# Designing a minibinder against a bacterial deaminase-reductase domain

The target is a bifunctional deaminase-reductase C-terminal domain-containing protein from the bacterium Candidatus Roizmanbacteria. Domains of this family resemble dihydrofolate reductase in fold.

Target sequence: MKVVLALAASIDGKITKWDDIQDPYKWTSKEDKHFFGSLIKKSDVMIMGSGTYTAVKGNLNLNLSLLRIVLTRTPDKYKNDEKPGQLEFTDLSPKALLTKLEKVNAGQVLLAAGSKLTSEFMQQGLVDEFFLTIEPKIFGTGKSMFEDRVLDIGLKFVKIKKLNDAGTLLVHYKK

The site centers on a target helix carrying K30, K33, H34, F36, G37, S38, I40 and K41. Beside it lie strand residues M46, M48 and R68, and loop residues N59, L60, N61, N63, L64 and L66. It is therefore a mixed surface, with lysines next to apolar patches and a polar loop.

The binder is a 66-residue helical minibinder.

Starting sequence: SKLSEFAQKALEVLEKGGIEDVKEFAEKNGFEDEFAEIEDEMDDDSDDDDEIEDLYDLLYYYMYPR

The two are predicted to dock like this:
Amino acid sequence: MKVVLALAASIDGKITKWDDIQDPYKWTSKEDKHFFGSLIKKSDVMIMGSGTYTAVKGNLNLNLSLLRIVLTRTPDKYKNDEKPGQLEFTDLSPKALLTKLEKVNAGQVLLAAGSKLTSEFMQQGLVDEFFLTIEPKIFGTGKSMFEDRVLDIGLKFVKIKKLNDAGTLLVHYKK
Amino acid sequence: SKLSEFAQKALEVLEKGGIEDVKEFAEKNGFEDEFAEIEDEMDDDSDDDDEIEDLYDLLYYYMYPR
């Protein structure tokens, strides 16, 4: 089982453009969009937060081979939304969730959560591979990739690729 | 968002048909602008097989707003 984190950030480490909520997809390059889409497409499980789920819940396609798991403190709030094997809600710890997923032979697990859960997975050493798209932009303000807490995590460099002439970089790190 | 809604519905159309079926679905259901936006982000030098994979990549990307 492989836990994969993928983020797109500005040079100054922002994953959102200021507080712009109108069009959160517009600021990243098409090359980043293609890369992230290919990761989702080849993943067996996607872990998301309740914020991401709330944004898509009215239109979620439950006939995909992808298991979506929503980490939430209030899984009982979503009992009527559950479809076992497609969309599940849990308050399990990150480690307990990953242990459960190992038992069902999950191959690739994609972490697509906000900075809080991303920081928790990284801090516990639960991320096997980290893909970082660096867009050649500086926003000054916005949400950071990781929560403001004490982190001291070293990763091993695998490779870097320039994705386009504008200078978008894709960096691959591993635990 | 309307783009995320389109992407999730269009995946099913693409699996059962092809890119022209997705375009037709978009036109019939009021998603012309969403399809046009996604189409603009497809790789310009794709052949037919790569074009289908490009559309899959983008539809998967837009299913989950960030």
């Amino acid at each position: 089982m492989k836990v994969v984190l993928a983020l797109a950030a500005s040079i100054d480490g922002k994953i959102t453009k200021w507080d712009d909520i109108q069009d959160p997809y517009k600021w990243t390059s098409k090359e980043d969009k293609h890369f992230f889409g290919s990761l989702i497409k080849k993943s067996d499980v996607m872990i998301m937060g309740s914020g991401t789920y709330t944004a898509v819940k009215g239109n979620l396609n439950l006939n995909l081979s992808l298991l979506r798991i929503v980490l939430t403190r209030t899984p009982d709030k979503y009992k009527n939304d559950e479809k076992p094997g497609q969309l599940e809600f849990t308050d399990l710890s990150p480690k307990a969730l990953l242990t459960k997923l190992e038992k069902v032979n999950a191959g690739q697990v994609l972490l697509a959560a906000g900075s809080k859960l991303t920081s928790e997975f990284m801090q516990q050493g639960l991320v096997d591979e980290f893909f970082l798209t660096i867009e050649p932009k500086i926003f000054g303000t916005g949400k950071s990739m990781f929560e403001d807490r004490v982190l001291d995590i070293g990763l091993k460099f695998v490779k870097i690729k320039k994705l386009n002439d504008a200078g978008t970089l894709l960096v691959h790190y591993k635990k | 968002s309307k783009l995320s809604e389109f992407a999730q519905k269009a995946l099913e159309v693409l699996e059962k048909g092809g890119i022209e079926d997705v375009k037709e679905f978009a036109e019939k259901n009021g998603f012309e602008d969403e399809f046009a936006e996604i189409e603009d982000e497809m790789d310009d030098d794709s052949d037919d097989d790569d074009e289908i994979e490009d559309l899959y990549d983008l539809l998967y990307y837009y299913m989950y707003p960030r």

In the starting model, binder helix 1 runs along the target's N59–N61 loop. Binder helix 4 and the tail after it cover the target helix, with Y60, Y61, Y62 and Y64 supplying much of the packing. Binder acids E41 and D57 form salt bridges with K33 and K41.

Each mutant is compared with the baseline, meaning the best design so far, and replaces it only if it is predicted to be better. All structures and all gains, losses and ties described here are computed, not measured.

## 1. S4M + Q8S

Both mutations fall on binder helix 1, facing the target's loop. Together they are predicted to stabilize the complex, and this mutant becomes the baseline. S4 hardly reaches the target, whereas M4 packs against V56 and N59. Q8 packs on N59 and L60, and its side chain hydrogen-bonds to the backbone of L60 and N61. S8 makes a smaller set of contacts, with a side-chain hydrogen bond to the backbone of N59, while its own backbone keeps a bond to N61. The added apolar surface at M4 may outweigh what the shorter S8 gives up, but the two effects are not separated.

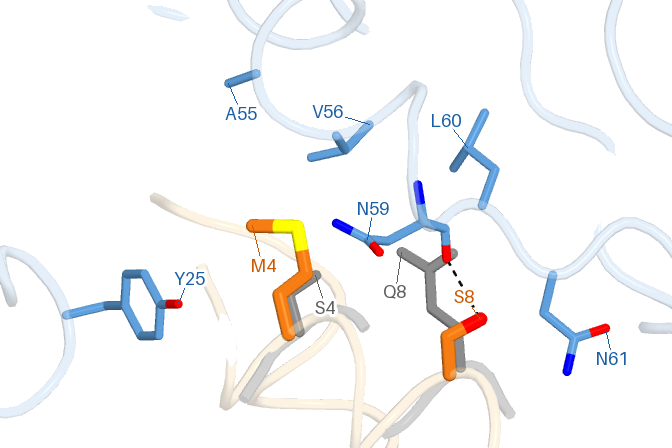
S4M and Q8S near target residues V56, N59, L60 and N61, with old side chains gray, new ones orange and target residues blue. Throughout, dashed lines are the polar contacts of just the one model drawn; only those that persist from model to model count as bonds in the text.

## 2. M4F + L58W

These mutations put larger aromatic rings on helix 1 and helix 4. The pair is predicted to destabilize the complex strongly, so the baseline stays. In the baseline, M4 packs on V56 and N59, and L58 packs on K33 and H34. The mutant has no reliably modelled binding pose, so its new contacts cannot be read. One or both rings may be too bulky for the space that M4 and L58 occupy.

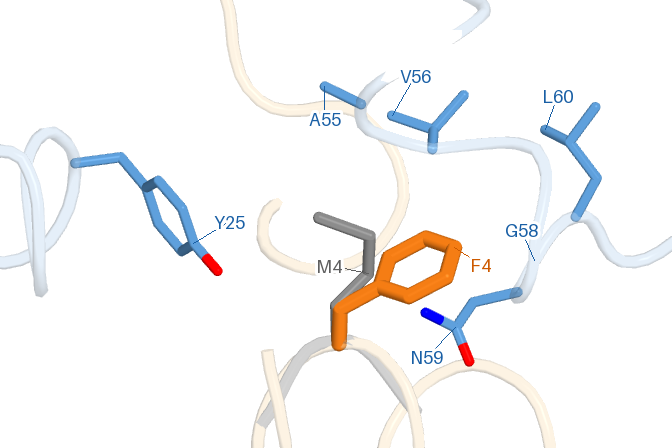
M4F laid onto the earlier design's pose, near target residues Y25, V56 and N59.

## 3. D54W + P65R

One mutation is on helix 4 and the other in the C-terminal tail. The mutant is predicted to be neutral, and the baseline is kept. D54 packs only on H34, while W54 spreads over K30, E31 and H34. P65 packs on Y25 and V56; R65 keeps Y25, loses V56 and gains a salt bridge with D23. Elsewhere, E37 loses its salt bridge with K26, and E41 loses its backbone hydrogen bond to H34. The new contacts are probably offset by these losses.

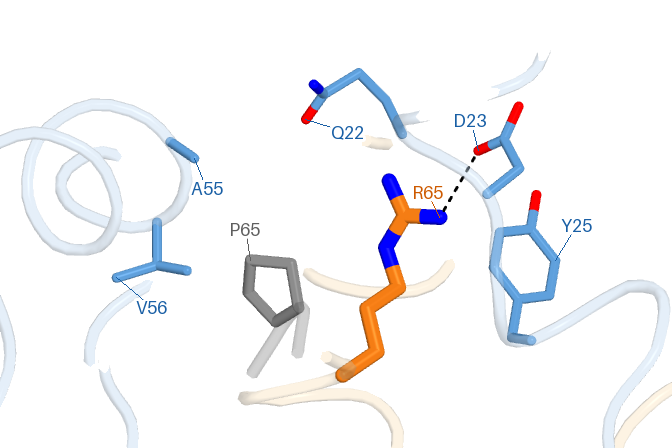
P65R near target residues D23, Y25 and V56.

## 4. E5D + Y61R

E5 sits on helix 1 and Y61 on helix 4. This mutant is predicted to be severely harmful and is not carried forward. E5 merely grazes N59, so it has little to lose. Y61 is far more engaged: it packs on Y25, K33 and F36, and its side chain hydrogen-bonds to T28 and to the backbone of Y25. The mutant's pose is too uncertain to show replacement contacts. Losing the tyrosine ring from this partly aromatic pocket is a likely contributor.

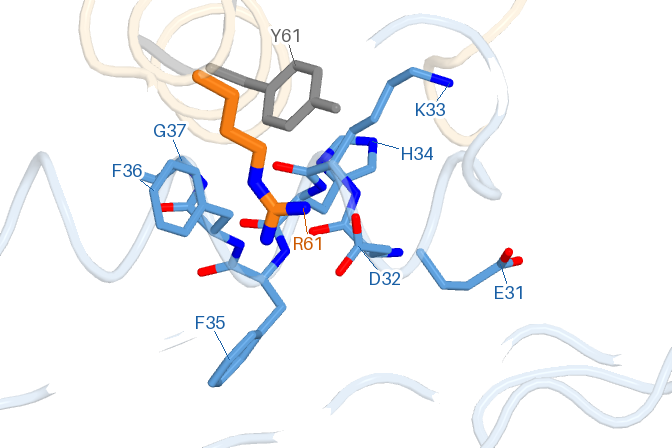
Y61R laid onto the earlier design's pose, near target residues K33, F36 and G37.

## 5. E41K + L58D

This mutant reverses a charge on helix 3 and places a new acid on helix 4. It is predicted to destabilize the complex by a wide margin, leaving the baseline unchanged. E41 packs on K30 and K33, forms a salt bridge with K33, and bonds through its backbone to H34. L58 packs on K33 and H34. No dependable pose emerges for the mutant. A lysine at 41 would face two target lysines, so charge repulsion is a plausible part of the loss; how much L58D adds is unknown.

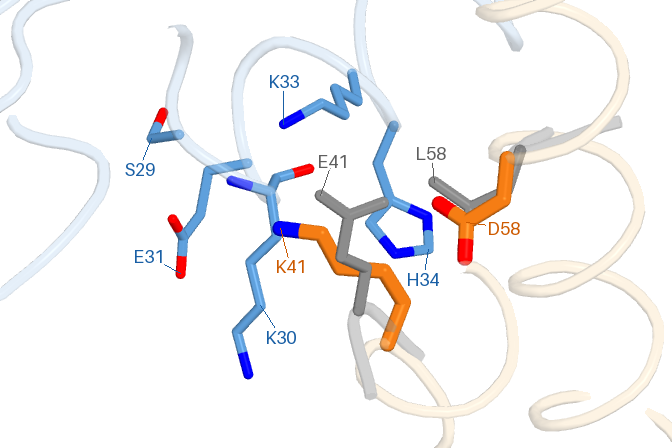
E41K and L58D laid onto the earlier design's pose, near target residues K30, K33 and H34.

## 6. S46L + D54Q

S46 is in a loop, and D54 is on helix 4 above H34. The pair is predicted to be helpful, and it becomes the new baseline. Neither S46 nor L46 has a lasting contact with the target. D54 and Q54 both pack on H34, so that contact is unchanged. The visible gain is elsewhere, where binder D43 forms a salt bridge with K30. The direct contacts do not explain the improvement well, and the two mutations cannot be told apart.

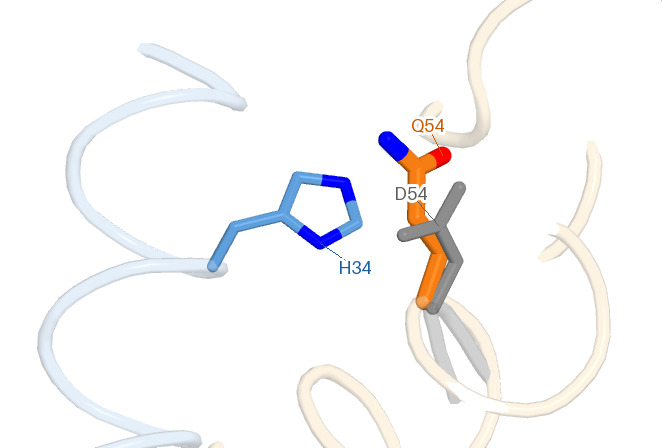
D54Q near target residue H34.

## 7. Q54L + D57F

Both mutations make helix 4 more apolar. They are predicted to be strongly harmful together, and the baseline remains. L54 still packs on H34, just as Q54 does. D57 packs on H34 and S38 and forms a salt bridge with K41; F57 packs on G37, S38 and K41 but cannot form that bridge. Losing a negative charge beside K41 is a reasonable explanation, although Q54L may also contribute.

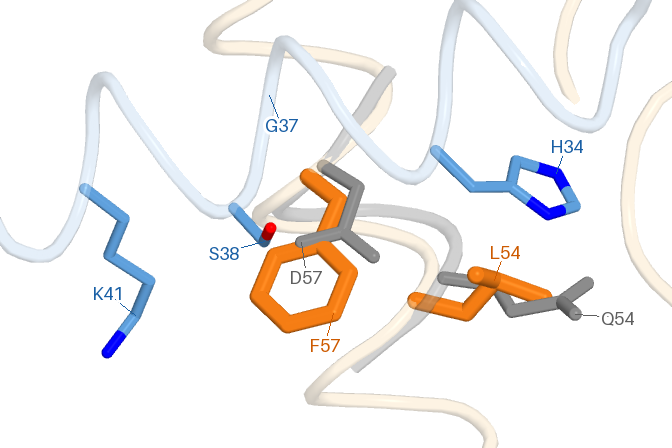
Q54L and D57F near target residues H34, G37, S38 and K41.

## 8. E5R + Y56N

E5 is on helix 1 and Y56 on helix 4. The mutant is predicted to be harmful and is set aside. R5 touches N59 as lightly as E5 does. Y56 only brushes K41, while N56 packs on K41 and hydrogen-bonds to it. The interface thus appears to gain a contact while the prediction worsens, and the contacts offer no explanation.

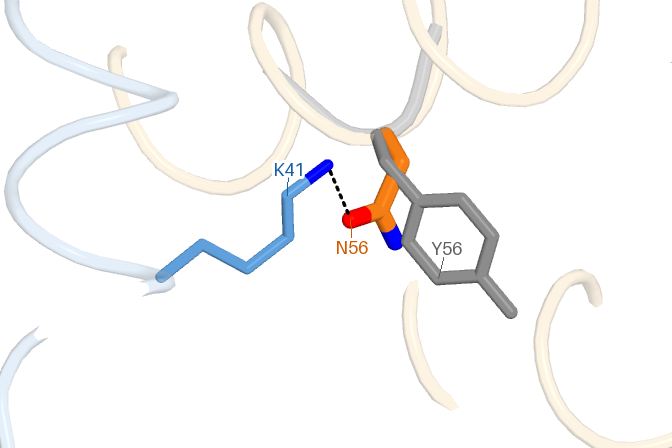
Y56N near target residue K41.

## 9. E41L + Q54E

This mutant removes a charge on helix 3 and adds one on helix 4. It is predicted to destabilize the complex greatly, so the baseline holds. L41 keeps the packing on K30 and K33 and the backbone hydrogen bond to H34, but loses the salt bridge with K33. E54 packs on H34 as Q54 does. Other losses include the salt bridge between E37 and K26. The missing negative charge at 41 is the clearest local change and a probable contributor.

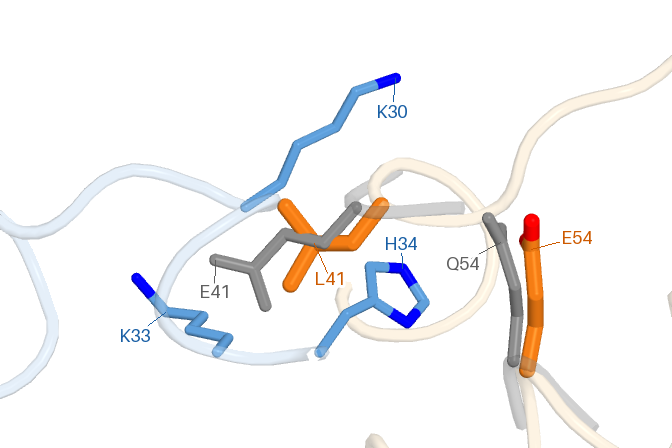
E41L and Q54E near target residues K30, K33 and H34.

## 10. E53F + Y60A

Both mutations are on helix 4. The combination is predicted to be highly destabilizing, and the baseline is unchanged. E53 has only slight contact with K41, but Y60 packs on G37, I40 and K41. The mutant cannot be placed confidently on the target. Alanine is much smaller than tyrosine, so lost packing at position 60 probably matters, though E53F is untested on its own.

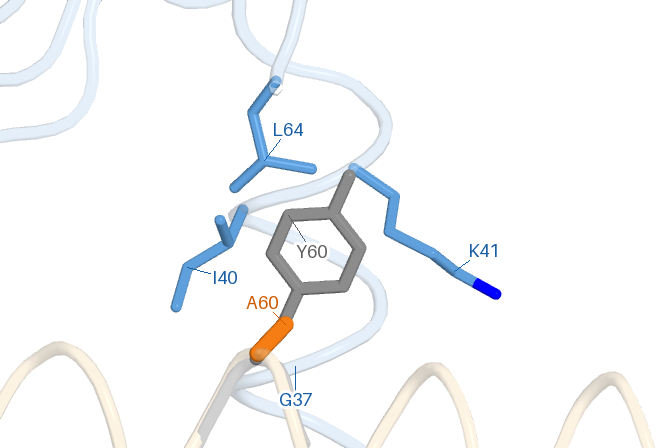
Y60A near target residues G37, I40, K41 and L64.

## 11. Y61M + R66Q

Y61 is on helix 4, and R66 is the binder's last residue. Changing both is predicted to be very harmful, and neither mutation is kept. In the current baseline, Y61 packs on Y25, K33 and F36 and hydrogen-bonds to the backbone of Y25. R66 packs on L7 and F36 and forms a salt bridge with D32. The mutant again lacks a trustworthy pose. Methionine has no aromatic ring and glutamine has no charge to pair with D32, so either change could contribute.

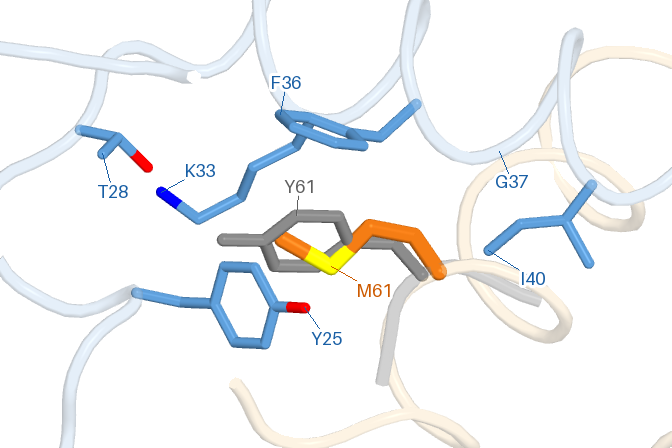
Y61M near target residues Y25, T28, K33 and F36.

## 12. F31Y + D57I

F31 is on helix 3, away from the target, and D57 is on helix 4. The mutant is predicted to be harmful, and the baseline stays in place. Position 31 makes no steady contact before or after. I57 packs on H34 and G37 but loses D57's contact with S38 and its salt bridge with K41. E53 picks up a salt bridge with K41, which evidently does not rescue the prediction. As with D57F, the loss of the acid at 57 is a plausible cause.

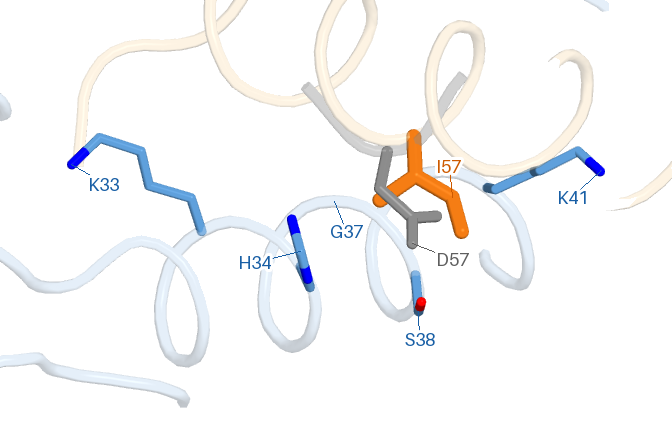
D57I near target residues H34, G37, S38 and K41.

## 13. E12R + Y60R

Two arginines enter here, one on helix 1 and one on helix 4. They are predicted to weaken the complex severely, and the baseline is retained. E12 hydrogen-bonds to N63, while R12 only skims N61. R60 packs on the same G37, I40 and K41 as Y60, yet the nearby salt bridge between D57 and K41 disappears. Placing a positive charge next to K41 is probably unfavorable, even with the packing preserved.

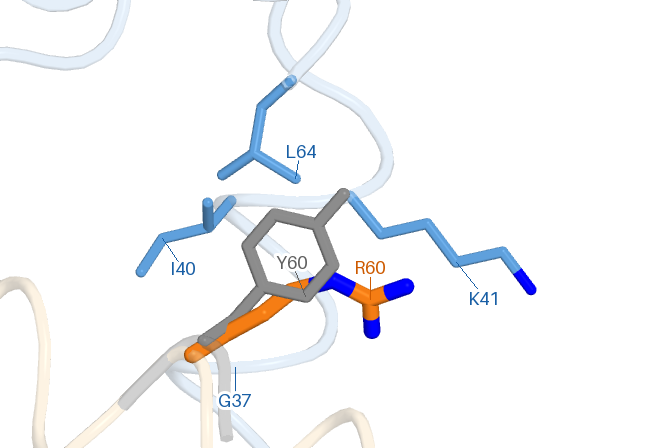
Y60R near target residues G37, I40, K41 and L64.

## 14. E37I + M42I

E37 is on helix 3, and M42 is in the loop that follows. This pair is predicted to stabilize the complex and becomes the baseline. E37 has a salt bridge with K26, whereas I37 has no steady target contact. M42 lightly touches K30 and H34; I42 touches only K30. L3 gains packing on Y25, but Y61 loses its hydrogen bond to the backbone of Y25. On balance, the contacts do not account for the gain.

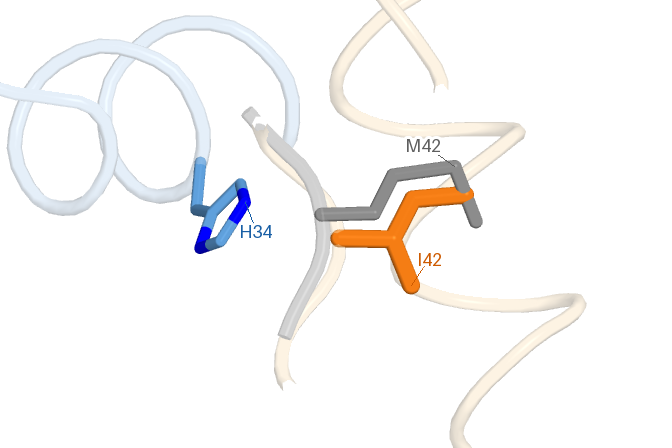
M42I near target residue H34.

## 15. Y60W + Y64E

Y60 is on helix 4, and Y64 is in the tail. The mutant is predicted to be badly destabilizing and is not adopted. W60 keeps the contacts with G37, I40 and K41 and adds L64 and L66. Y64 packs on I40, M46 and L60 and hydrogen-bonds to R68; E64 forms a salt bridge with R68 but loses L60. Putting a charged side chain against an apolar patch is a likely cost, though Y60W cannot be cleared.

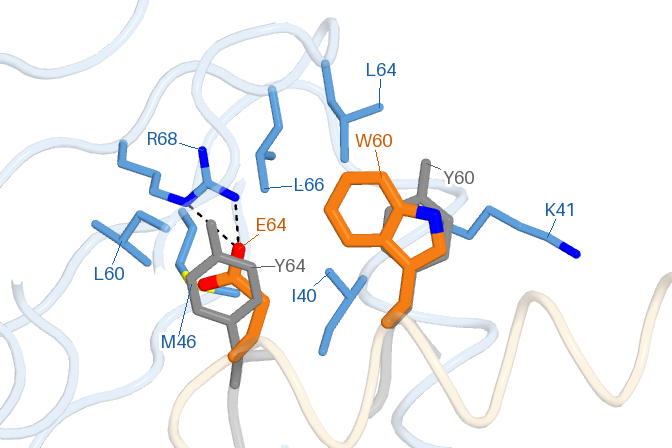
Y60W and Y64E near target residues I40, M46, L60, L64 and R68.

## The resulting design

The best design is the mutant from trial 14, which is predicted to be far better than the start. It combines S4M, Q8S, E37I, M42I, S46L and D54Q.

Final sequence: SKLMEFASKALEVLEKGGIEDVKEFAEKNGFEDEFAIIEDEIDDDLDDDDEIEQLYDLLYYYMYPR

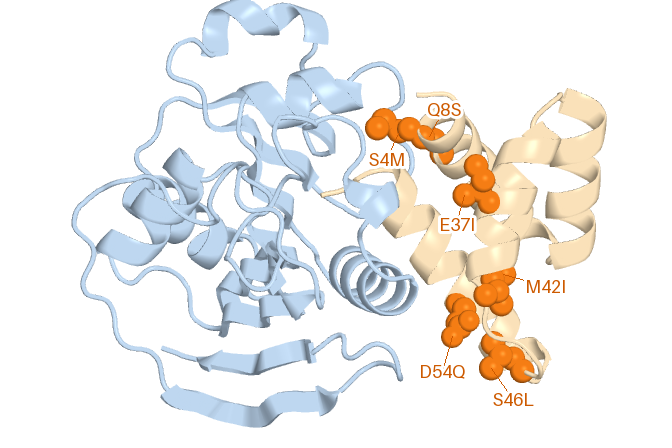
The whole final complex, with the target pale blue, the binder pale orange and the side chains that differ from the start shown as orange spheres.

## What this target wants from a binder

Every mutant changes two positions, so these lessons describe what the predictions favor, not proven single-residue effects.

The target's lysines favor acids on the binder. E41 pairs with K33 and D57 with K41, and every mutant that removes either acid is predicted to be worse, even when packing survives. Acids are not helpful everywhere, however: Y64E and L58D both occur in strongly harmful pairs.

The apolar and aromatic parts of the site favor tyrosines at 60, 61 and 64. Y60 covers G37, I40 and K41, and its replacement by alanine, arginine or tryptophan always accompanies a large predicted loss. Y61 fits among Y25, K33 and F36, where arginine and methionine both appear in failing pairs. Y64 joins packing on I40, M46 and L60 to a hydrogen bond with R68. At 58, the predictions favor leucine over tryptophan or aspartate, and R66 is worth keeping for D32 and F36.

Along the target's loop, a flexible apolar side chain at 4 and a small polar one at 8 suit V56, N59 and N61. Phenylalanine at 4 is best avoided, with the caveat that it was paired with L58W.

Position 54 keeps its packing on H34 with several side chains; glutamine belongs to a favorable pair, and tryptophan to a neutral one. The gains that include E37I, M42I and S46L are worth keeping, but their contacts do not reveal why. More contacts alone do not guarantee a better prediction, as Y56N and Y60W show.